Substitutions in a minibinder against a Chloroflexota VOC domain protein

The surface covered by the binder was a short helix and its neighbouring loops on a VOC domain-containing protein from a Chloroflexota bacterium. The helix offered leucines among polar side chains, with an arginine at one end, while the loops carried acidic residues. The binder was an 89-residue helical miniprotein. Every structure and every effect on binding described here was computed, and none was measured.

Target sequence: MINSIGGIIIWTEKGSFTKMVEFYSQILDLKIHSQRDDFVVFSWKDMRLSLGVHSELYKKNHDPLRIMVNFLTEDIELAFQTLSLRGVEFVRIPMREHWGGWVSTFKDPDGNFLQLLQLEN

Starting binder sequence: MSEEEKIEILKKLIKQLFSIIFEIYQELQARGGNNSELIEEIRKIHNYYYRKYREIKSKGDSEELQKLLEEFLESLKKLQKKVEEIEKQ

Backbone model:
Amino acid sequence: MINSIGGIIIWTEKGSFTKMVEFYSQILDLKIHSQRDDFVVFSWKDMRLSLGVHSELYKKNHDPLRIMVNFLTEDIELAFQTLSLRGVEFVRIPMREHWGGWVSTFKDPDGNFLQLLQLEN
Amino acid sequence: MSEEEKIEILKKLIKQLFSIIFEIYQELQARGGNNSELIEEIRKIHNYYYRKYREIKSKGDSEELQKLLEEFLESLKKLQKKVEEIEKQ
Repeated sequence: MINSIGGIIIWTEKGSFTKMVEFYSQILDLKIHSQRDDFVVFSWKDMRLSLGVHSELYKKNHDPLRIMVNFLTEDIELAFQTLSLRGVEFVRIPMREHWGGWVSTFKDPDGNFLQLLQLEN
Repeated sequence: MSEEEKIEILKKLIKQLFSIIFEIYQELQARGGNNSELIEEIRKIHNYYYRKYREIKSKGDSEELQKLLEEFLESLKKLQKKVEEIEKQ
């Protein structure tokens, strides 16, 4: 019986790990919960996001539309402006979705697509 | 006016300053030329005030928000003068 999603692991190749950790910790300002040579955990109350080295991974994500992590924000415009100034590549500026929320899409160093999500208030 | 109402007004004004500095950044990027030092100054100003805003916003203190607004506005005025000087060259 599944009660909830406990976390997400983003795997990367060894040569990209430092750059990936820097992106999530310094560019996205996520707080490191724990860190080892090949594995970093960021955490919130009920959710973990992990970065890890996987020996069978090779180069960048070639099919980034399959899975996208959504990061909640209270102010998508300010988040978009801040990340843009920090050099983040956006593939979609903040736009309102037909269901009422706001979404913006950007890339990490491996070419994974990530999203900013502002729920309607 | 309640403390909560003051805080919401100050947050809106500070957000307007973030939008203004971002527009300056976009205009300098579109212009081209040798603006790299000014663009880096914009990044430093934005980063400094963004970090302070996040710390102060969570406390819900209108006095600290007012002080942040005044400091940020002053930094923007100085930045705008530098942009205007370059445009005259």

At the start, F18 and F22 on the binder's first helix lay against the target, F18 on L78 and F22 across F80, Q81, S84 and L85, while K15 formed a salt bridge with target D75. The second helix contributed R43, H46, N47, Y50 and Y53. Each mutant was made from, and compared with, the best design so far, called the baseline. All substitutions were in the binder.

The first mutant combined H46F and S58H, a pair best thought of as a predicted upgrade to binding. H46 had rested against target T82 and L85, and the phenylalanine kept both while also reaching Q81. In the binder's loop, S58 had lacked a lasting partner, whereas the histidine hydrogen-bonded to target E74. Either the greasier ring or the new polar contact could have supplied the gain. Both substitutions entered the baseline.

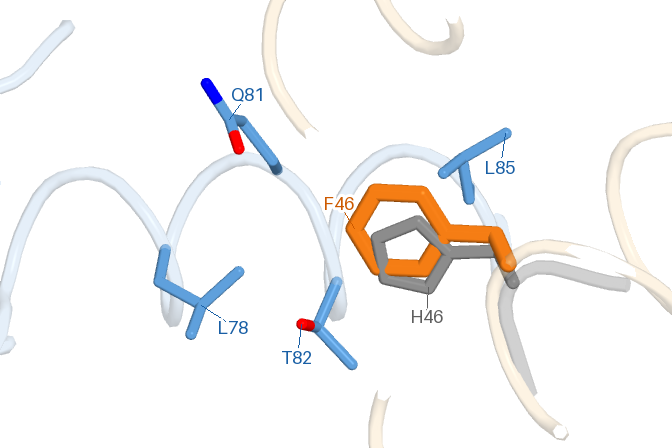
H46F beside target L78, Q81, T82 and L85, with the old side chain in gray, the new one in orange and target residues in blue. Here and below, any dashes link polar atoms that lie close in one sampled model; only those that persist from model to model count as bonds in the text.

Due to F22L, R43G and R54H, the modelled interaction was severely undermined, and no reliable binding arrangement emerged. F22 had spread over the target helix, R43 had hydrogen-bonded to the backbone of target L85, and R54 had paired with target D29. The mutant shrank the first, removed the second side chain and largely neutralised the third, so the blame could not be divided.

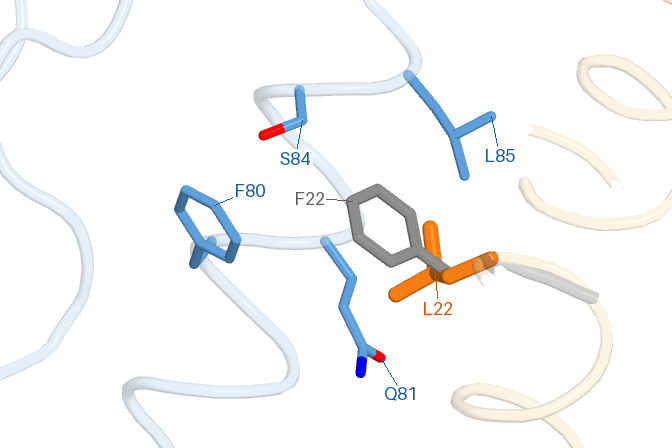
F22L overlaid on the earlier design's pose, with target F80, Q81, S84 and L85.

In silico, the affinity of the Y25F and N35F mutant was on par with the baseline. The ring at position 25 leaned on target L85 with or without its hydroxyl, and loop position 35 made no persistent contact as either residue. Neither change was retained.

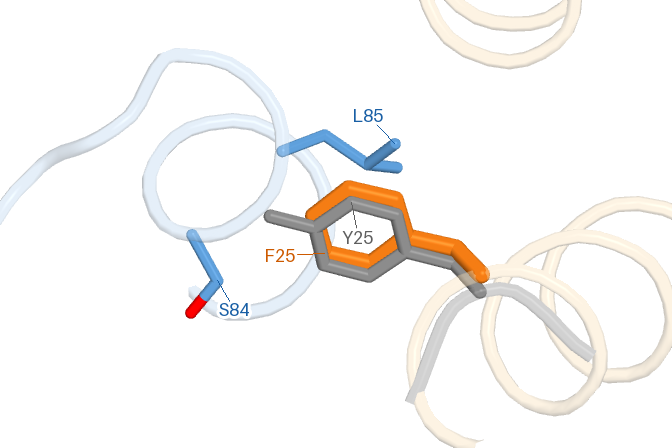
Y25F next to target S84 and L85.

The F18Y mutant was dropped, with far weaker predicted binding. F18 had sat against target L78, but with tyrosine there the binder could not be placed with confidence. Since the only difference was a hydroxyl, the site probably lacked either the room or a hydrogen-bonding partner for a polar ring tip.

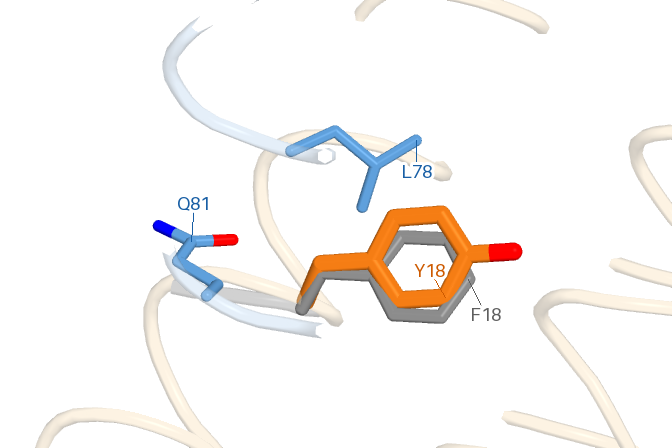
F18Y next to target L78 and Q81.

N47E amounted to a large upgrade in predicted binding. The asparagine, on the second helix, had hydrogen-bonded to target R86, and the glutamate turned that contact into a salt bridge. A negative charge likely suited the arginine better than a neutral amide did, especially with the binder's own positive R51 nearby. This lone substitution earned the credit and joined the baseline.

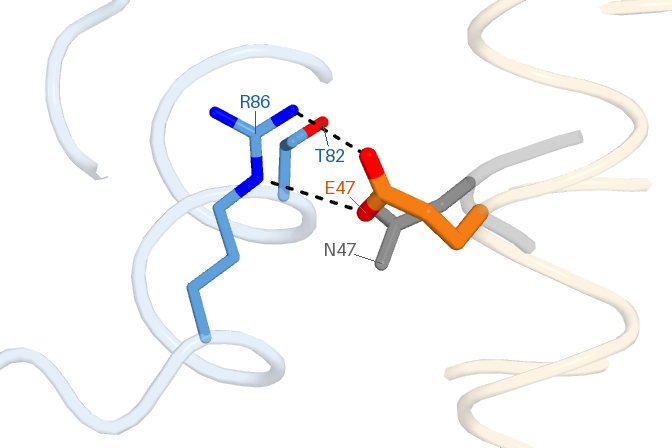
N47E with target T82 and R86.

With F22Q, I42L and R43M, the computed interaction was greatly weakened. Q22 kept only target L85 from the phenylalanine's broad footprint, and L42 lost the isoleucine's faint touch on that residue. M43 lay against L85 and R86 but could not make the arginine's backbone hydrogen bond. The binder shifted, giving up the contacts of K15, F18 and S19 with target D75, L78 and Q81, respectively. New contacts from Y25, E47 and Y50 evidently did not compensate.

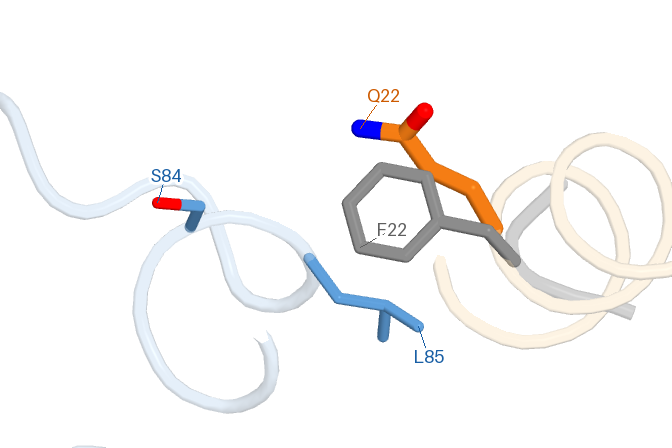
F22Q with target S84 and L85, the old binder overlaid on the new pose.

For F22V, Y25M and Y50L together, predicted affinity fell far below the baseline, and the complex had no dependable geometry. Binder rings that had covered the target helix from L78 to L85 were all replaced by non-aromatic side chains. Hydrophobic character alone was apparently insufficient, although this mutant could not show which ring mattered.

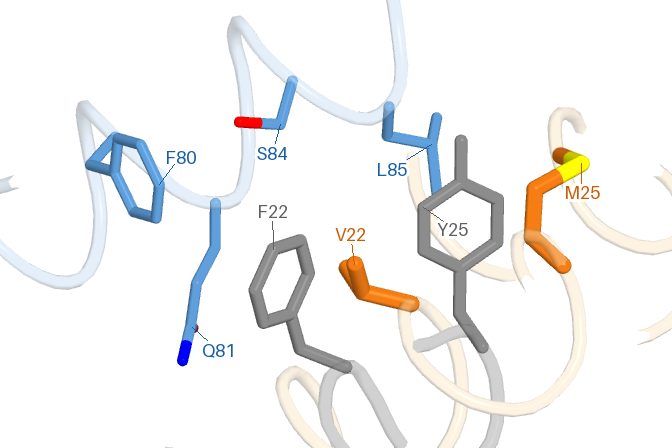
F22V and Y25M facing target F80, Q81, S84 and L85.

The K15W and I42L mutant was set aside as a much poorer predicted binder, with no credible docked structure. Tryptophan put a bulky neutral ring where lysine had paired with target D75. Because I42 had only grazed target L85, the change at position 15 was the likelier cause, though it was not isolated.

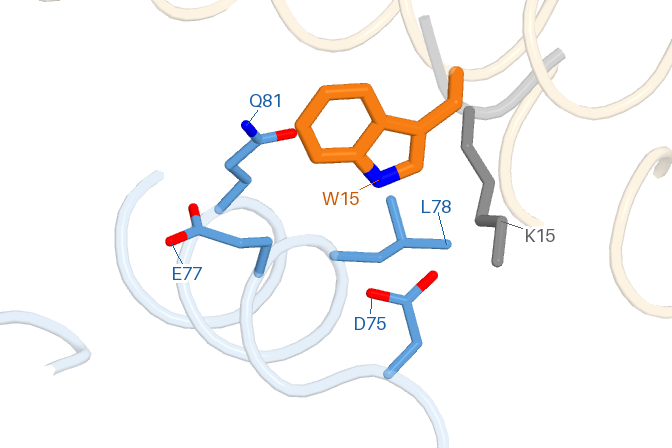
K15W near target D75, E77, L78 and Q81.

Y25F with L38I could be regarded as neutral for predicted binding. F25 again preserved the contact with target L85, and position 38 on the second helix did not engage the target before or after. The baseline stayed as it was.

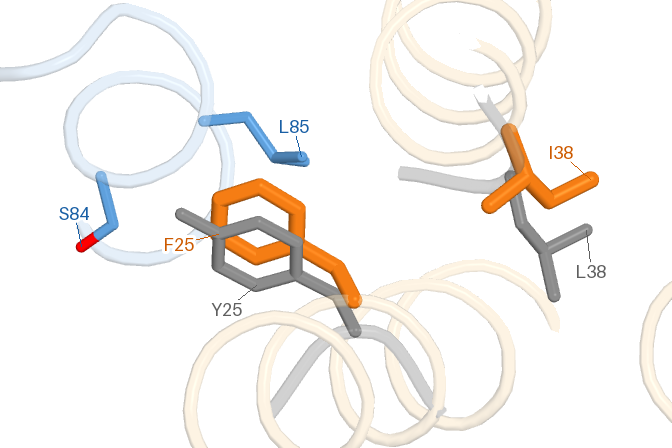
Y25F and L38I, shown with target S84 and L85.

Owing to K15F and F22L, the modelled interaction was badly disrupted, leaving the binder without a well-defined position. Phenylalanine could not replace the charge that K15 had offered target D75, and leucine had less surface than F22 to lay across the target helix. Both positions had featured in earlier losses, and either might have been responsible.

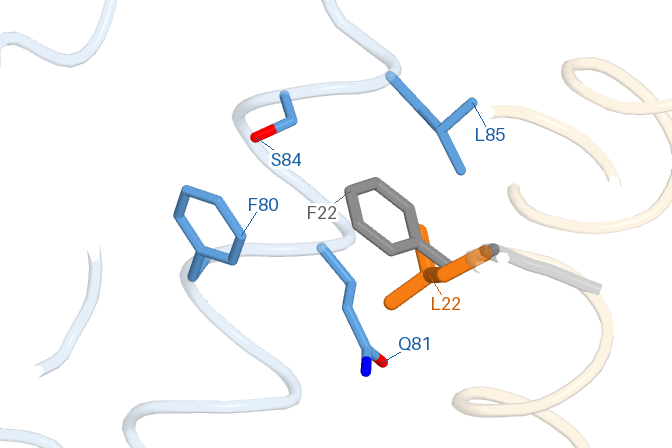
F22L superposed on the earlier design's pose beside target F80, Q81, S84 and L85.

In silico, Y50L left affinity about level with the baseline. Leucine met target L78 and T82 just as tyrosine had, suggesting that this site needed hydrophobic bulk but not a ring. It also pointed to F22V or Y25M as the more probable trouble in the earlier mutant containing Y50L. The tyrosine was kept.

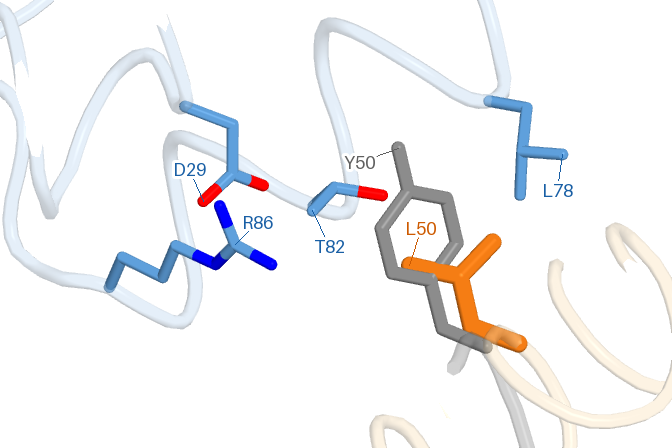
Y50L among target D29, L78, T82 and R86.

Y25F on its own brought no predicted gain and no loss. The contact with target L85 persisted, in agreement with both paired tests, so the hydroxyl appeared dispensable. The baseline retained Y25.

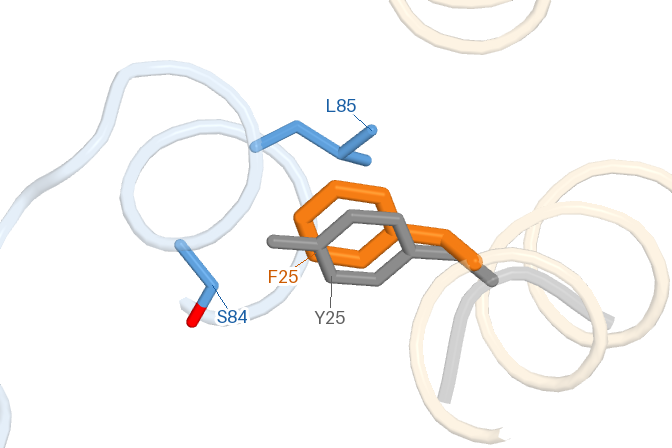
Y25F alongside target S84 and L85.

F18L, F46S and R51W together represented a steep downgrade in predicted binding, and no trustworthy complex was obtained. The first two removed the rings that had covered target L78 and the patch of Q81, T82 and L85. R51W relieved a like-charge encounter with target R86 but added considerable bulk. Lost packing was a plausible explanation, without any one substitution being singled out.

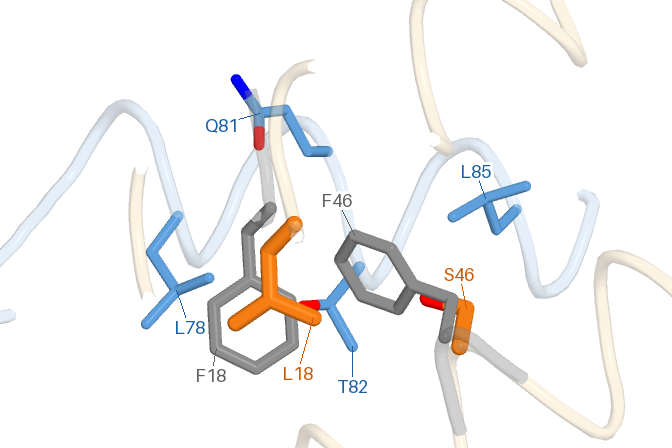
F46S and F18L opposite target L78, Q81, T82 and L85.

Through E27R, R54E and E55A, the computed interaction was reinforced. Positions 27 and 55 had no stable target contact in either form. R54 had formed a salt bridge with target D29 but had also stood close to target R86, whereas E54 merely brushed L78. In the new structure, binder R51 paired with D29. Less positive charge near R86 may have helped, though indirect effects of the other two changes could not be excluded. All three were carried forward.

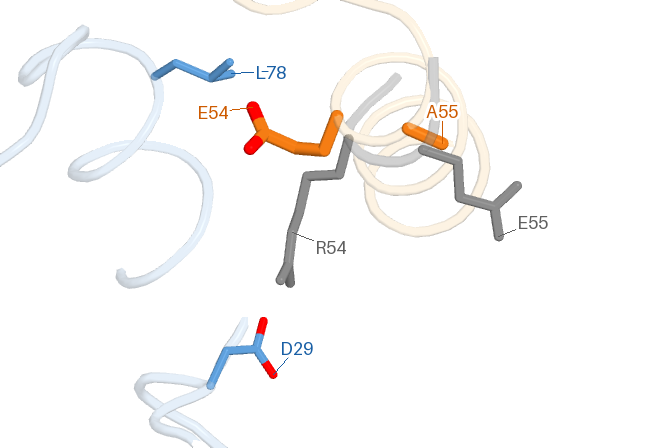
R54E and E55A, shown with target D29 and L78.

With K15Y, R51D and E54P, modelled affinity declined sharply relative to the baseline. Y15 lay against target E77 in place of the lysine's salt bridge to D75. D51 escaped the repulsion from target R86 but forfeited the bridge to D29. P54 lost the light touch on L78, and proline may have distorted the second helix, since the nearby contacts of Y53 with target L78 and H58 with target E74 also vanished. A new contact between F46 and L78 did not make up for this.

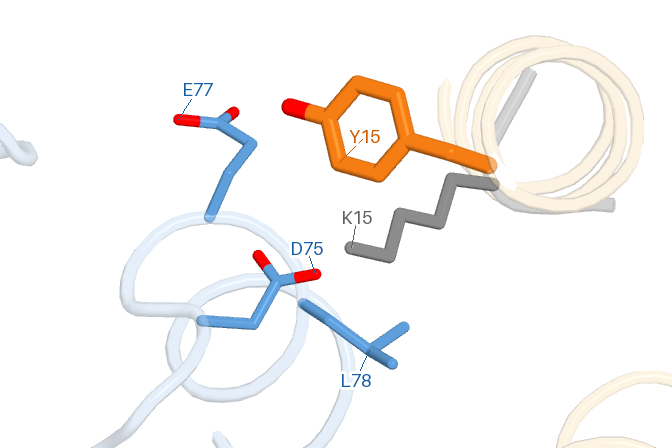
K15Y beside target D75, E77 and L78.

The F22M and R43K mutant was not kept, as it was predicted to bind worse. Methionine held on to target Q81 and L85 but no longer reached F80 or S84. Lysine preserved the charge at position 43, yet lost the backbone hydrogen bond and scarcely met L85. This was milder than the earlier losses at these positions, perhaps because both replacements were fairly conservative.

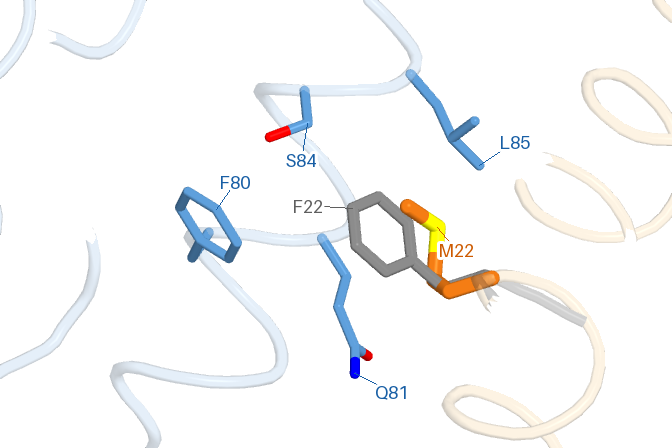
F22M against target F80, Q81, S84 and L85.

F18R with F22Y counted as a major downgrade in predicted binding, with the binder's placement left unresolved. Arginine brought a charge to the site against target L78, and tyrosine added a hydroxyl to the ring lying over F80 through L85. Given the sensitivity of position 18 to F18Y, the arginine might have sufficed, so the cost of F22Y remained unknown.

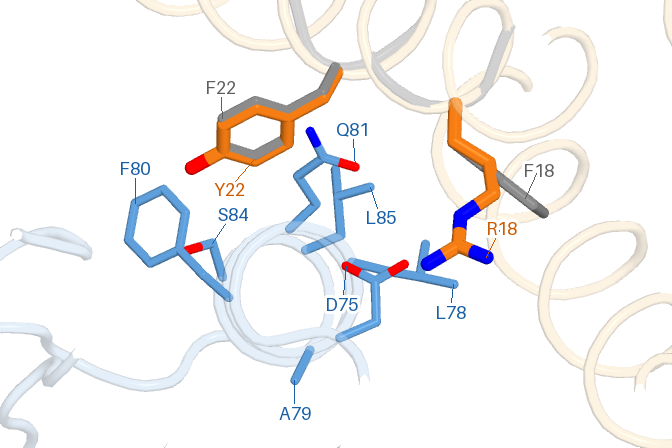
F22Y and F18R overlaid on the earlier design's pose, with target residues including D75, L78, F80, Q81 and L85.

Due to K15G, F22L and H58R, the predicted interaction was heavily eroded, and no convincing bound structure was found. Glycine eliminated the side chain that had paired with target D75, and leucine again reduced the bulk at position 22. Arginine could in principle have replaced the histidine's bond to target E74, but there were no reliable contacts from which to judge. The baseline was unchanged.

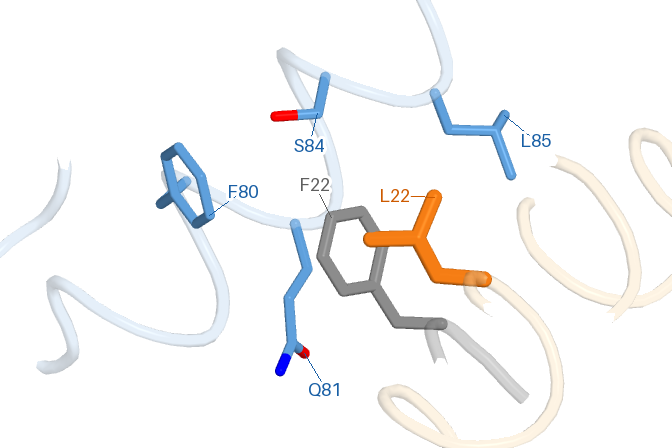
F22L with target F80, Q81, S84 and L85.

The best design overall carried E27R, H46F, N47E, R54E, E55A and S58H. It had a confidently modelled interface and was predicted to bind far better than the starting binder.

Final binder sequence: MSEEEKIEILKKLIKQLFSIIFEIYQRLQARGGNNSELIEEIRKIFEYYYRKYEAIKHKGDSEELQKLLEEFLESLKKLQKKVEEIEKQ

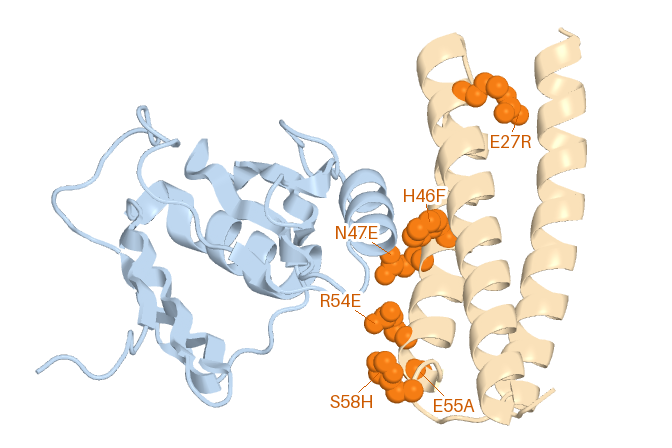
The whole final complex, with the target in pale blue, the binder in pale orange and side chains that differ from the start as orange spheres.

On this target, the predictions favored a hydrophobic cover over the helix from L78 to L85, built on binder F18, F22 and F46. Position 18 did not tolerate even an added hydroxyl. Every mutant that replaced F22 fared worse, although each also carried other changes. Positions 25 and 50 were more forgiving, accepting phenylalanine and leucine, respectively.

Around that core, the predictions favored complementary polar groups, most clearly a glutamate at binder position 47 facing target R86. The favored arrangement also had K15 paired with target D75, R51 with D29, and K57 and H58 with E74, while S19 hydrogen-bonded to Q81 and R43 to the backbone of L85. Judging mostly from combined substitutions, the things to avoid were smaller or more polar side chains in the core, loss of K15 or R43, extra positive charge beside target R86, and proline within the second helix.